Interviewer: The target is a CHC2 zinc finger domain-containing protein from Brevibacillus laterosporus, possibly just one domain of it: MRDQLSVEDVKMNVDILDVIQEYVILRKSGRNYVGLCPFHSEKTGSFNVNQQEQFFKCFGCGEGGVVFTFLMKITSEPFAVVLKMLRERQENGIKRVTEGSIKKSTKKLPDKELHQISTSLA

The starting binder is a nanobody, numbered sequentially along its chain: DVQLVESGGGLVQPGGSLRLSCAASESYFRYYAMAWYRQGPGEQRELVAVITAVGTTEYADSVKGRFTISRDNAKNMVYLLMSNLRPEDTAVYYCNRQNSGPWGQGTQVTVSS

Modelled complex:
Amino acid sequence: MRDQLSVEDVKMNVDILDVIQEYVILRKSGRNYVGLCPFHSEKTGSFNVNQQEQFFKCFGCGEGGVVFTFLMKITSEPFAVVLKMLRERQENGIKRVTEGSIKKSTKKLPDKELHQISTSLA
Amino acid sequence: DVQLVESGGGLVQPGGSLRLSCAASESYFRYYAMAWYRQGPGEQRELVAVITAVGTTEYADSVKGRFTISRDNAKNMVYLLMSNLRPEDTAVYYCNRQNSGPWGQGTQVTVSS
């Protein structure tokens, strides 16, 4: 057995929300996070990320799937490259953000700093 | 893990411009969002601008319309073009991955009255 992470191990330890936030500006909306879809042109956010169930879906263009689906499409890289990217992310101590307040050990703000810049406090 | 070196700060008059640079040593740089932060005298560090891996940007209200964040993935560089500078922009500026530490030395920007 090689030292590579299995597909299942990556799925268990990677949070799709953390990954997608590298590419899409998202705001919390109910149980989902919402933003403009990166796969088609639109002016109203139809791109949804469900952190609990670990999938994305765009109700505008119909694209959807799991973290591998998203990364393959947004980077145009084959599955093997995407798997390696996610393994490297995991080995650098970046883990799936789950229950509680453990979110990258930051103490500056309780929520995503991106939303603070976007005038939610103004 | 990641080395980030900020540069380009200096002393500038109100209304002036500066371009900050951030050199990153990261093999997967193009797949991470990058951000500029600043910390003024006696203040907490605040997020100034974000650029996603695909180039989508967002700015703090206080700098919107005056600052432009950009990136060059081929060179592993992030930039902050600051225009129409004001005394309240005086701070040490830091680049980093979004929601990350540790912090480098930063680059000082001083807007003299």

How does it sit?

Designer: The structures, and every verdict on binding, are computed rather than measured. In CDR1, Tyr28 and Tyr31 rest on the target's helical Met85, Arg30 pairs with target Glu77, and Ala33 hydrogen-bonds through its backbone to target Glu22. CDR2 covers the target's Tyr23, Ile25 and Ile74, and its Glu58 forms a salt bridge with target Arg27. In CDR3, Arg97 meets target Ile94.

Interviewer: Each round alters the best design so far, the parent. Does Y32N+A33I+E58W raise, lower or preserve binding?

Designer: It lowers predicted binding sharply, and no reliable pose emerges. In the parent, Tyr32 and Ala33 lie against target Glu22. Isoleucine may crowd that spot, and tryptophan cannot keep the salt bridge to target Arg27, but the three effects can't be separated.

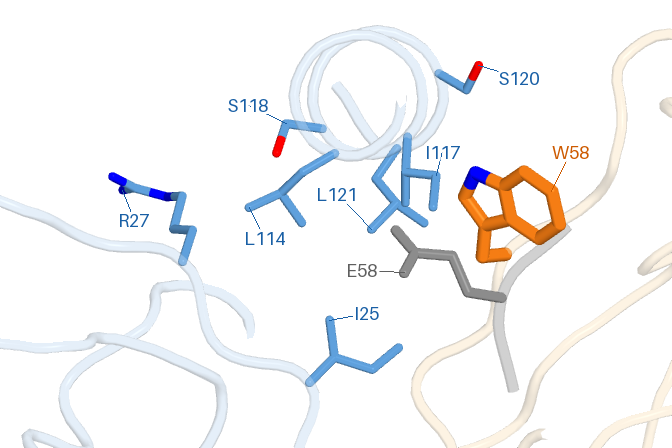
E58W near target Ile25 and Arg27, with the old side chain gray, the new one orange and target residues blue. These views use one predicted model apiece and draw its polar contacts as dashes; the text counts only contacts that most of the models share.

Interviewer: What consequence does R30K+A53R+N99P have?

Designer: Predicted binding becomes much weaker, with no trustworthy placement. Ala53 shares a backbone hydrogen bond with target Glu22, where a long arginine may fit poorly. Lysine could alter the pairing with target Glu77, and proline could constrain CDR3, although Asn99 has no lasting contact to lose.

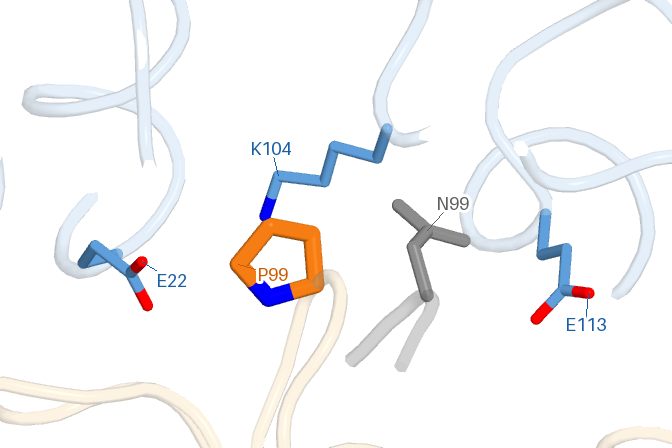
N99P on the parent's pose, with target Glu22, Lys104 and Glu113.

Interviewer: Is A53I+V54I+N99F likely to hurt?

Designer: No, it should help, and it becomes the parent, in a different pose. Ile53 keeps the backbone bond and lies against target Glu22 as well as Tyr23. Ile54, like the valine, sits on target Tyr23 and Ile74, while Phe99 gives a previously idle position contact with target Gln21 and Ile117. Added nonpolar surface plausibly explains the gain, though no single swap can claim it.

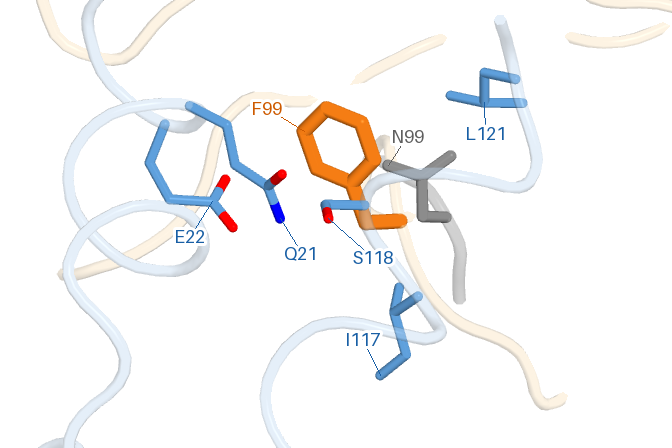
N99F in the variant's pose, with target Gln21, Glu22 and Ile117.

Interviewer: Which way does A33N+E58Q move binding?

Designer: Far down, in the prediction, leaving no dependable pose. Glutamine has roughly glutamate's shape but no charge to pair with target Arg27. Asparagine adds polar bulk where the binder's backbone approaches target Glu22. Either could be responsible.

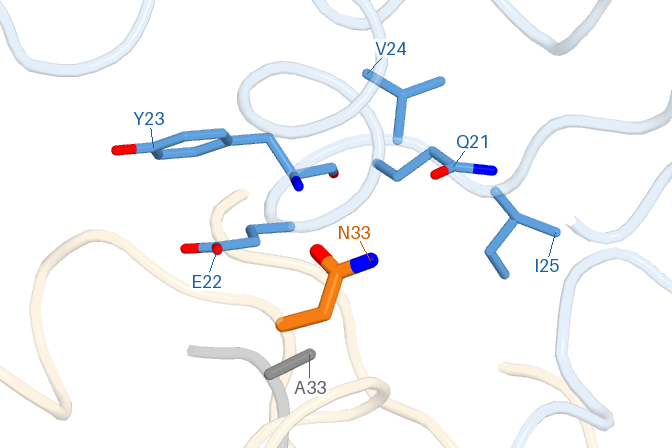
A33N beside the target stretch from Gln21 to Ile25.

Interviewer: What follows from I54A+E58I+S100D?

Designer: Modelled binding is much weaker, and the pose shifts. Ala54 loses target Ile74 and only grazes Tyr23. Ile58 meets target Ile25 and Ile117 but has no salt bridge. Asp100 merely brushes target Ile94 and Lys108. New contacts from Tyr32 to target Arg89 apparently don't make up for the losses.

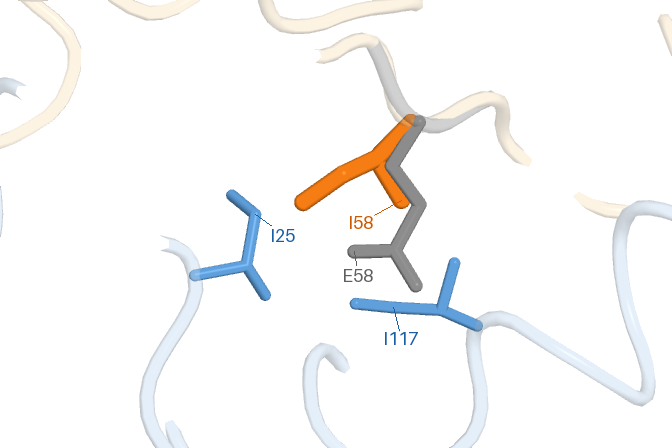
E58I in the variant's pose, with target Ile25 and Ile117.

Interviewer: Would A33P+V50F+F99R do harm?

Designer: Yes, probably a great deal, and the binder can't be placed with confidence. Proline lacks the backbone NH that alanine can offer target Glu22. Position 50, only skimming target Ile25, gains a bulky ring, while position 99 loses the one lying on target Gln21 and Ile117.

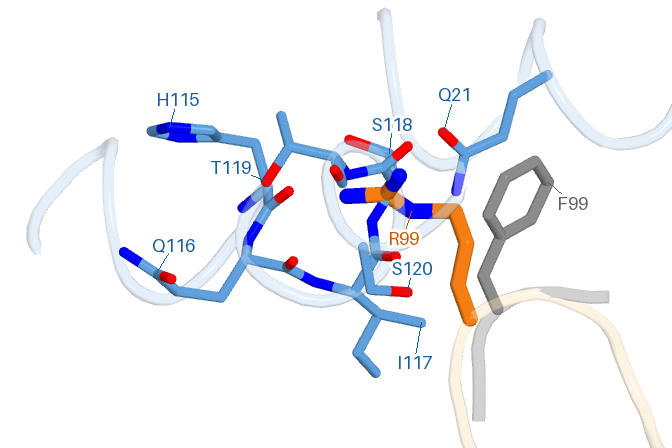
F99R on the parent's pose, with target Gln21 and Ile117.

Interviewer: Does binding rise, fall or hold with I53K+F99R?

Designer: It is predicted to fall steeply, with a shifted pose. Lys53 keeps the old contacts and adds a hydrogen bond to target Tyr23. Arg99 trades target Gln21 and Ile117 for a salt bridge with Asp18, but comes close to the target's positive Arg89. Repulsion and the cost of stripping water from charges may outweigh the new bonds.

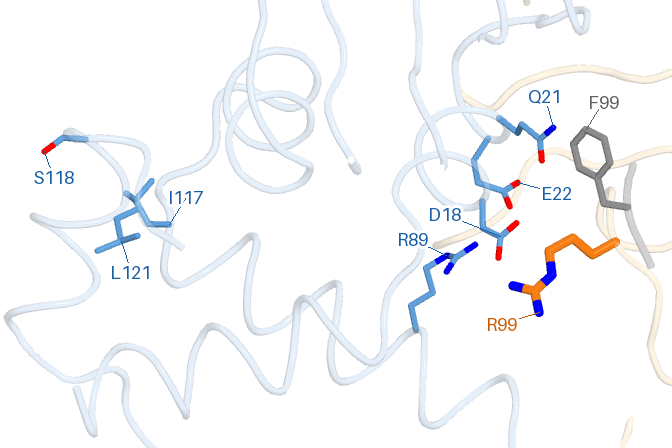
F99R with target Asp18, Gln21 and Arg89.

Interviewer: What is the effect of Y28T+I53V?

Designer: Predicted binding becomes stronger, and this is the new parent. Position 28 has no steady contact in the outgoing parent or afterwards. Val53 keeps isoleucine's backbone bond and its contacts with target Glu22 and Tyr23. The pose shifts and Thr52 leaves target Ile25, so the contacts don't explain the gain.

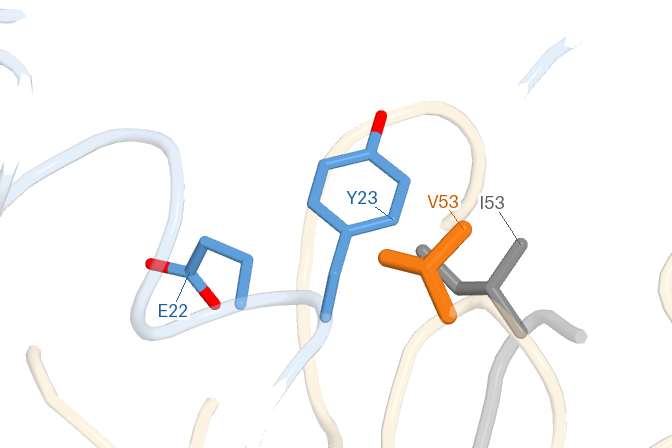
I53V with target Glu22 and Tyr23.

Interviewer: Is Y32K+E58W likely to damage the interaction?

Designer: Yes, it likely hurts badly, and no convincing pose remains. Tyr32 only brushes target Glu22, Arg89 and Asn92, but lysine there could be repelled by that arginine. Tryptophan again removes the charge that pairs with target Arg27.

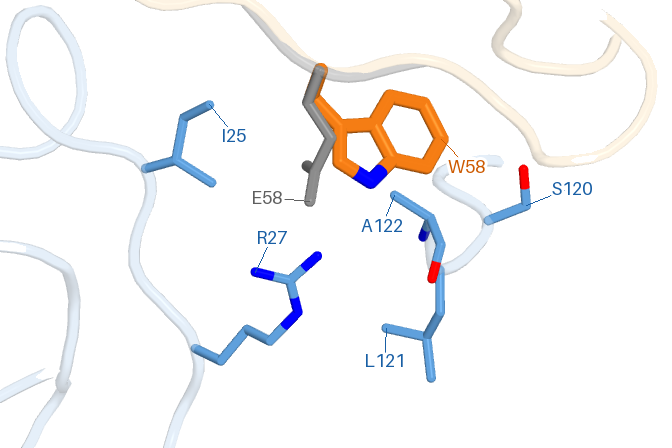
E58W on the parent's pose, with target Ile25, Arg27 and Leu121.

Interviewer: Does Y32H+T57Y+F99Y strengthen, weaken or preserve binding?

Designer: It weakens predicted binding. His32 gains a hydrogen bond to target Glu22, and Tyr57 skims target Ile25 just as threonine does. Phe99 in this parent covers target Gln21 and Glu22, but tyrosine keeps only Gln21. As the pose shifts, Thr52 replaces Thr56 on target Ile25. An extra hydrogen bond doesn't guarantee a better design.

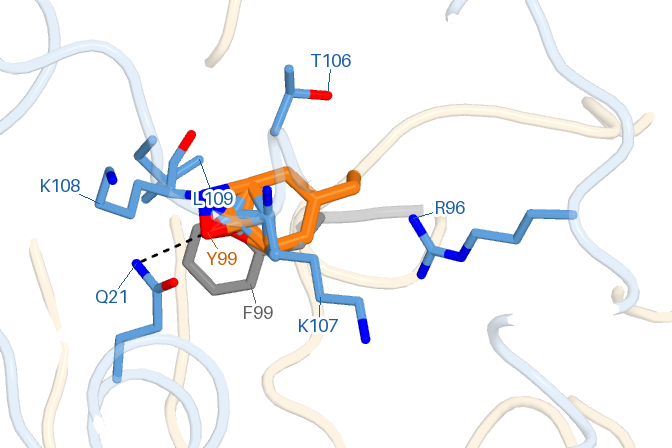
F99Y in the variant's pose, with target Gln21, Arg96 and Lys108.

Interviewer: What does I54K+Y59V do?

Designer: Computed binding becomes far weaker, without a credible pose. Lysine puts a charge where isoleucine nestles against target Tyr23 and Ile74, which seems a poor match. Tyr59 has no steady target contact, though replacing it might disturb the nanobody itself.

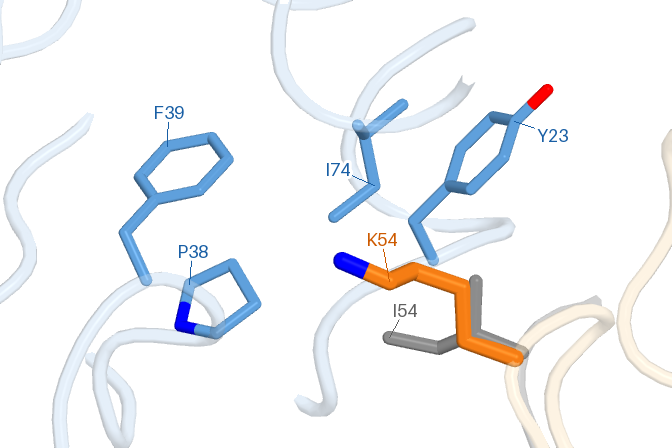
I54K on the parent's pose, with target Tyr23, Pro38, Phe39 and Ile74.

Interviewer: Should I expect I54T+Y59F to hurt?

Designer: Yes, a large loss is expected, with a different pose. Thr54 loses target Ile74 and hardly reaches Tyr23, while position 59 stays out of contact. Threonine is branched like isoleucine but smaller and polar, so I suspect it covers this nonpolar patch poorly.

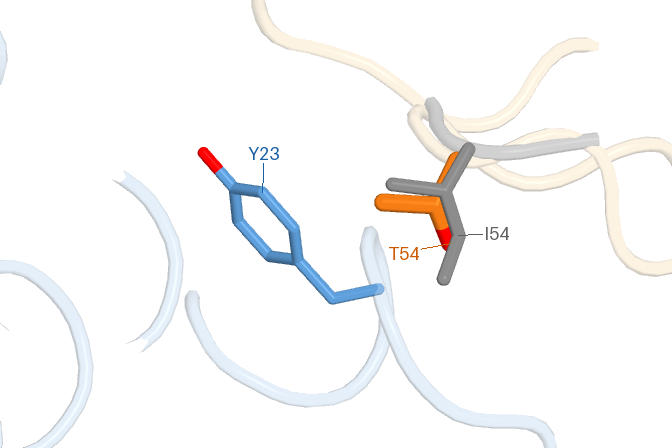
I54T in the variant's pose, with target Tyr23.

Interviewer: Is binding higher, lower or the same with S27P+I54V+F99D?

Designer: Much lower, by prediction. The binder's Pro27 loses a faint touch on target Asn92, Val54 keeps target Tyr23 but not Ile74, and Asp99 holds nothing steadily, perhaps repelled by target Glu22. In the shifted pose, Tyr31 leaves target Arg89, and Thr52 regains target Ile25 but loses its hydrogen bond to the Tyr23 backbone.

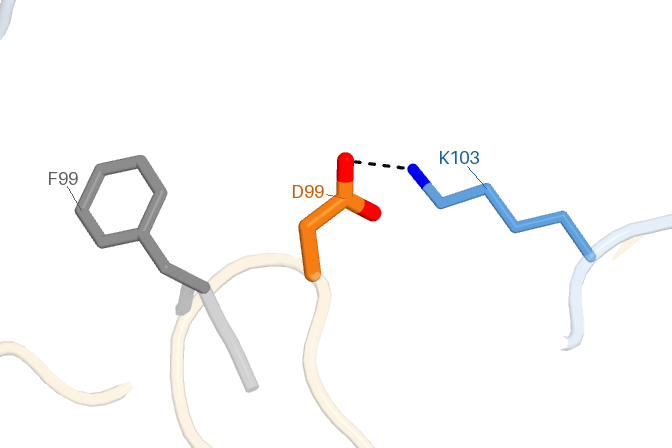
F99D in the variant's pose, with target Lys103.

Interviewer: What consequence does Y31S+T52A have?

Designer: Binding is predicted to weaken greatly, and the pose becomes uncertain. Tyr31 spreads across target Met85, Glu88 and Arg89 and hydrogen-bonds to Glu88, a span serine cannot cover. Alanine lacks the hydroxyl that Thr52 can offer the backbone of target Tyr23. Both losses could matter.

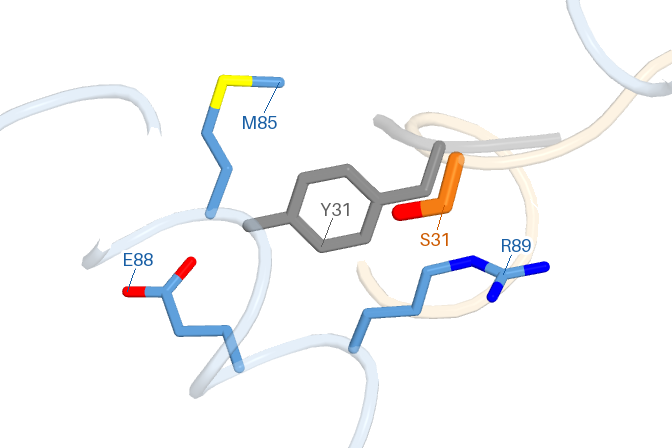
Y31S on the parent's pose, with target Met85, Glu88 and Arg89.

Interviewer: Is I54L+F99V+G101Y likely to cost anything?

Designer: Yes, probably a lot. Leu54 still meets target Tyr23 and Ile74, but Val99 loses Gln21 and Glu22, and Tyr101 gives up glycine's slight touch on target Asp111. The pose shifts, and Thr52 loses its hydrogen bond. Valine's short reach suggests that nonpolar character alone isn't enough at 99.

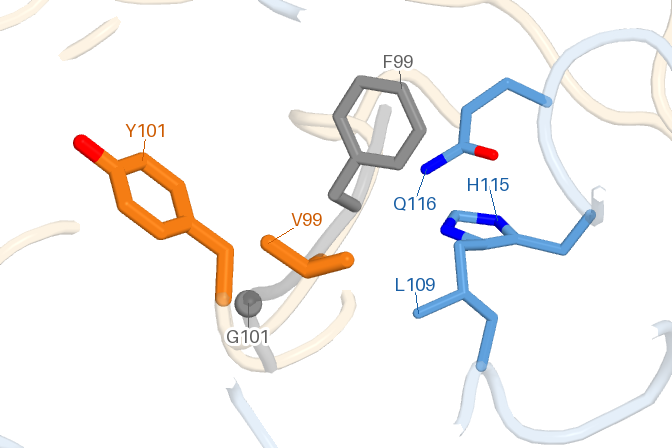
F99V+G101Y in the variant's pose, with target Leu109, His115 and Gln116.

Interviewer: Does Q98Y+F99N raise binding, lower it or leave it alone?

Designer: It lowers modelled binding substantially. Tyr98 gains only glancing contact with target Gln21, Ile25 and Arg27, and Asn99 just brushes Gln21, so a ring next door doesn't seem to replace Phe99. In the shifted pose, Val50 and Thr52 take over target Ile25 from Thr56, and Thr52's hydrogen bond disappears.

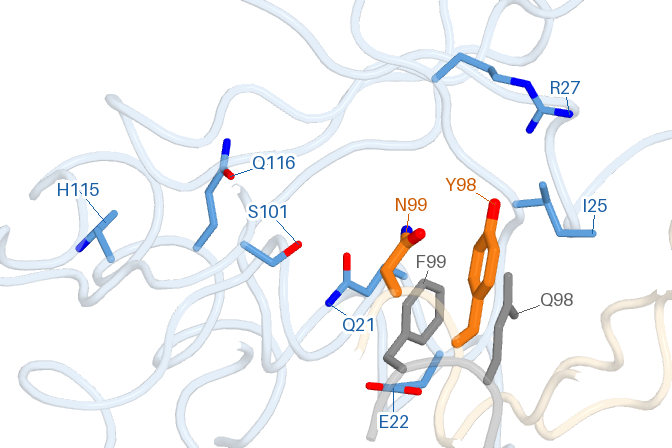
Q98Y+F99N with target Gln21, Glu22, Ile25 and Arg27.

Interviewer: How does T52V+I54V affect the interaction?

Designer: Predicted binding becomes weaker. Val52 lies against target Glu22 and Tyr23 but has no hydroxyl for the hydrogen bond. Val54 keeps target Ile74 and loses Tyr23. With the pose shifted, Tyr31 leaves target Arg89 and Thr56 leaves target Ile25. Even these modest changes appear to loosen the fit.

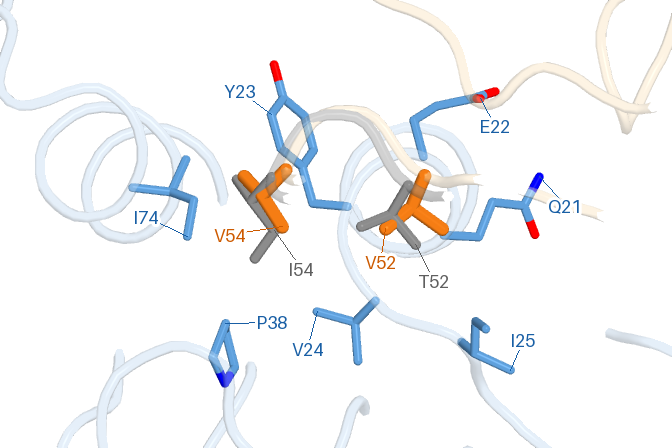
T52V+I54V with target Glu22, Tyr23, Ile25 and Ile74.

Interviewer: Would Y32R+S100D be likely to hurt?

Designer: Yes, severely in the prediction, and no firm pose is found. Arg32 would bring positive charge near target Arg89, although Glu22 is also nearby. Ser100 only grazes target Lys112, which aspartate might have suited. These faint contacts don't account for so large a loss.

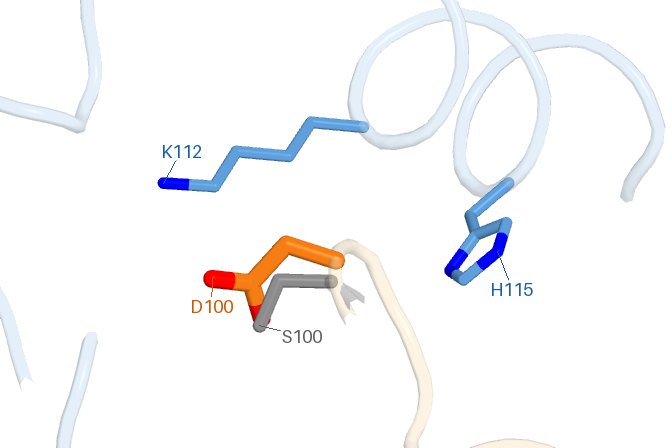
S100D on the parent's pose, with target Lys112 and His115.

Interviewer: Which design comes out best overall?

Designer: The one from round eight, carrying Y28T+A53V+V54I+N99F relative to the start. Its predicted binding is far better, and its modelled interface is confident. Its sequence is: DVQLVESGGGLVQPGGSLRLSCAASESTFRYYAMAWYRQGPGEQRELVAVITVIGTTEYADSVKGRFTISRDNAKNMVYLLMSNLRPEDTAVYYCNRQFSGPWGQGTQVTVSS

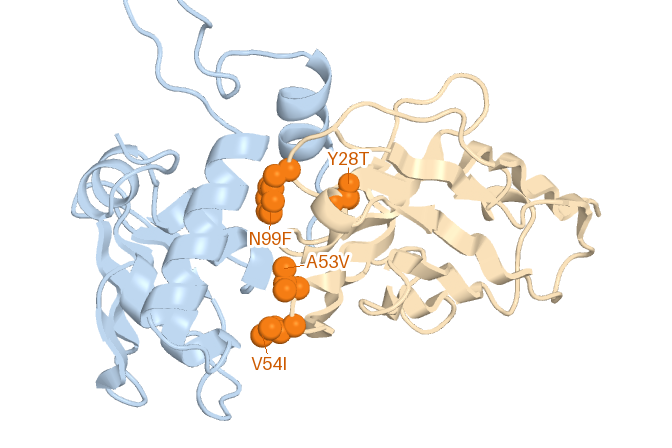
The final complex, with the target pale blue, the binder pale orange and side chains that differ from the start as orange spheres.

Interviewer: What does this target want from a binder?

Designer: The predictions favor a close fit along the target's Gln21 to Arg27. On the binder, that means a small Ala33 and a compact, nonpolar Val53, both bonding through their backbones to target Glu22, and Thr52 bonding to the backbone of target Tyr23. Ile54 spans target Tyr23 and Ile74, Thr56 and Glu58 cover target Ile25, and Glu58's negative charge meets target Arg27. Phe99 lays its ring on target Gln21 and Glu22.

On the target's helix, the favored design has Tyr31 across Met85, Glu88 and Arg89, with the binder's Arg30 now paired to Glu88. Framework Asp61 also touches target Ala122.

The predictions disfavor variants that enlarge position 33, shrink or charge 54, remove the acid at 58, replace Phe99, strip the side chains at 31 and 52, or put positive charge at 32 or 53. Because the swaps all come in groups, these are patterns across rounds, and no single swap's effect is established.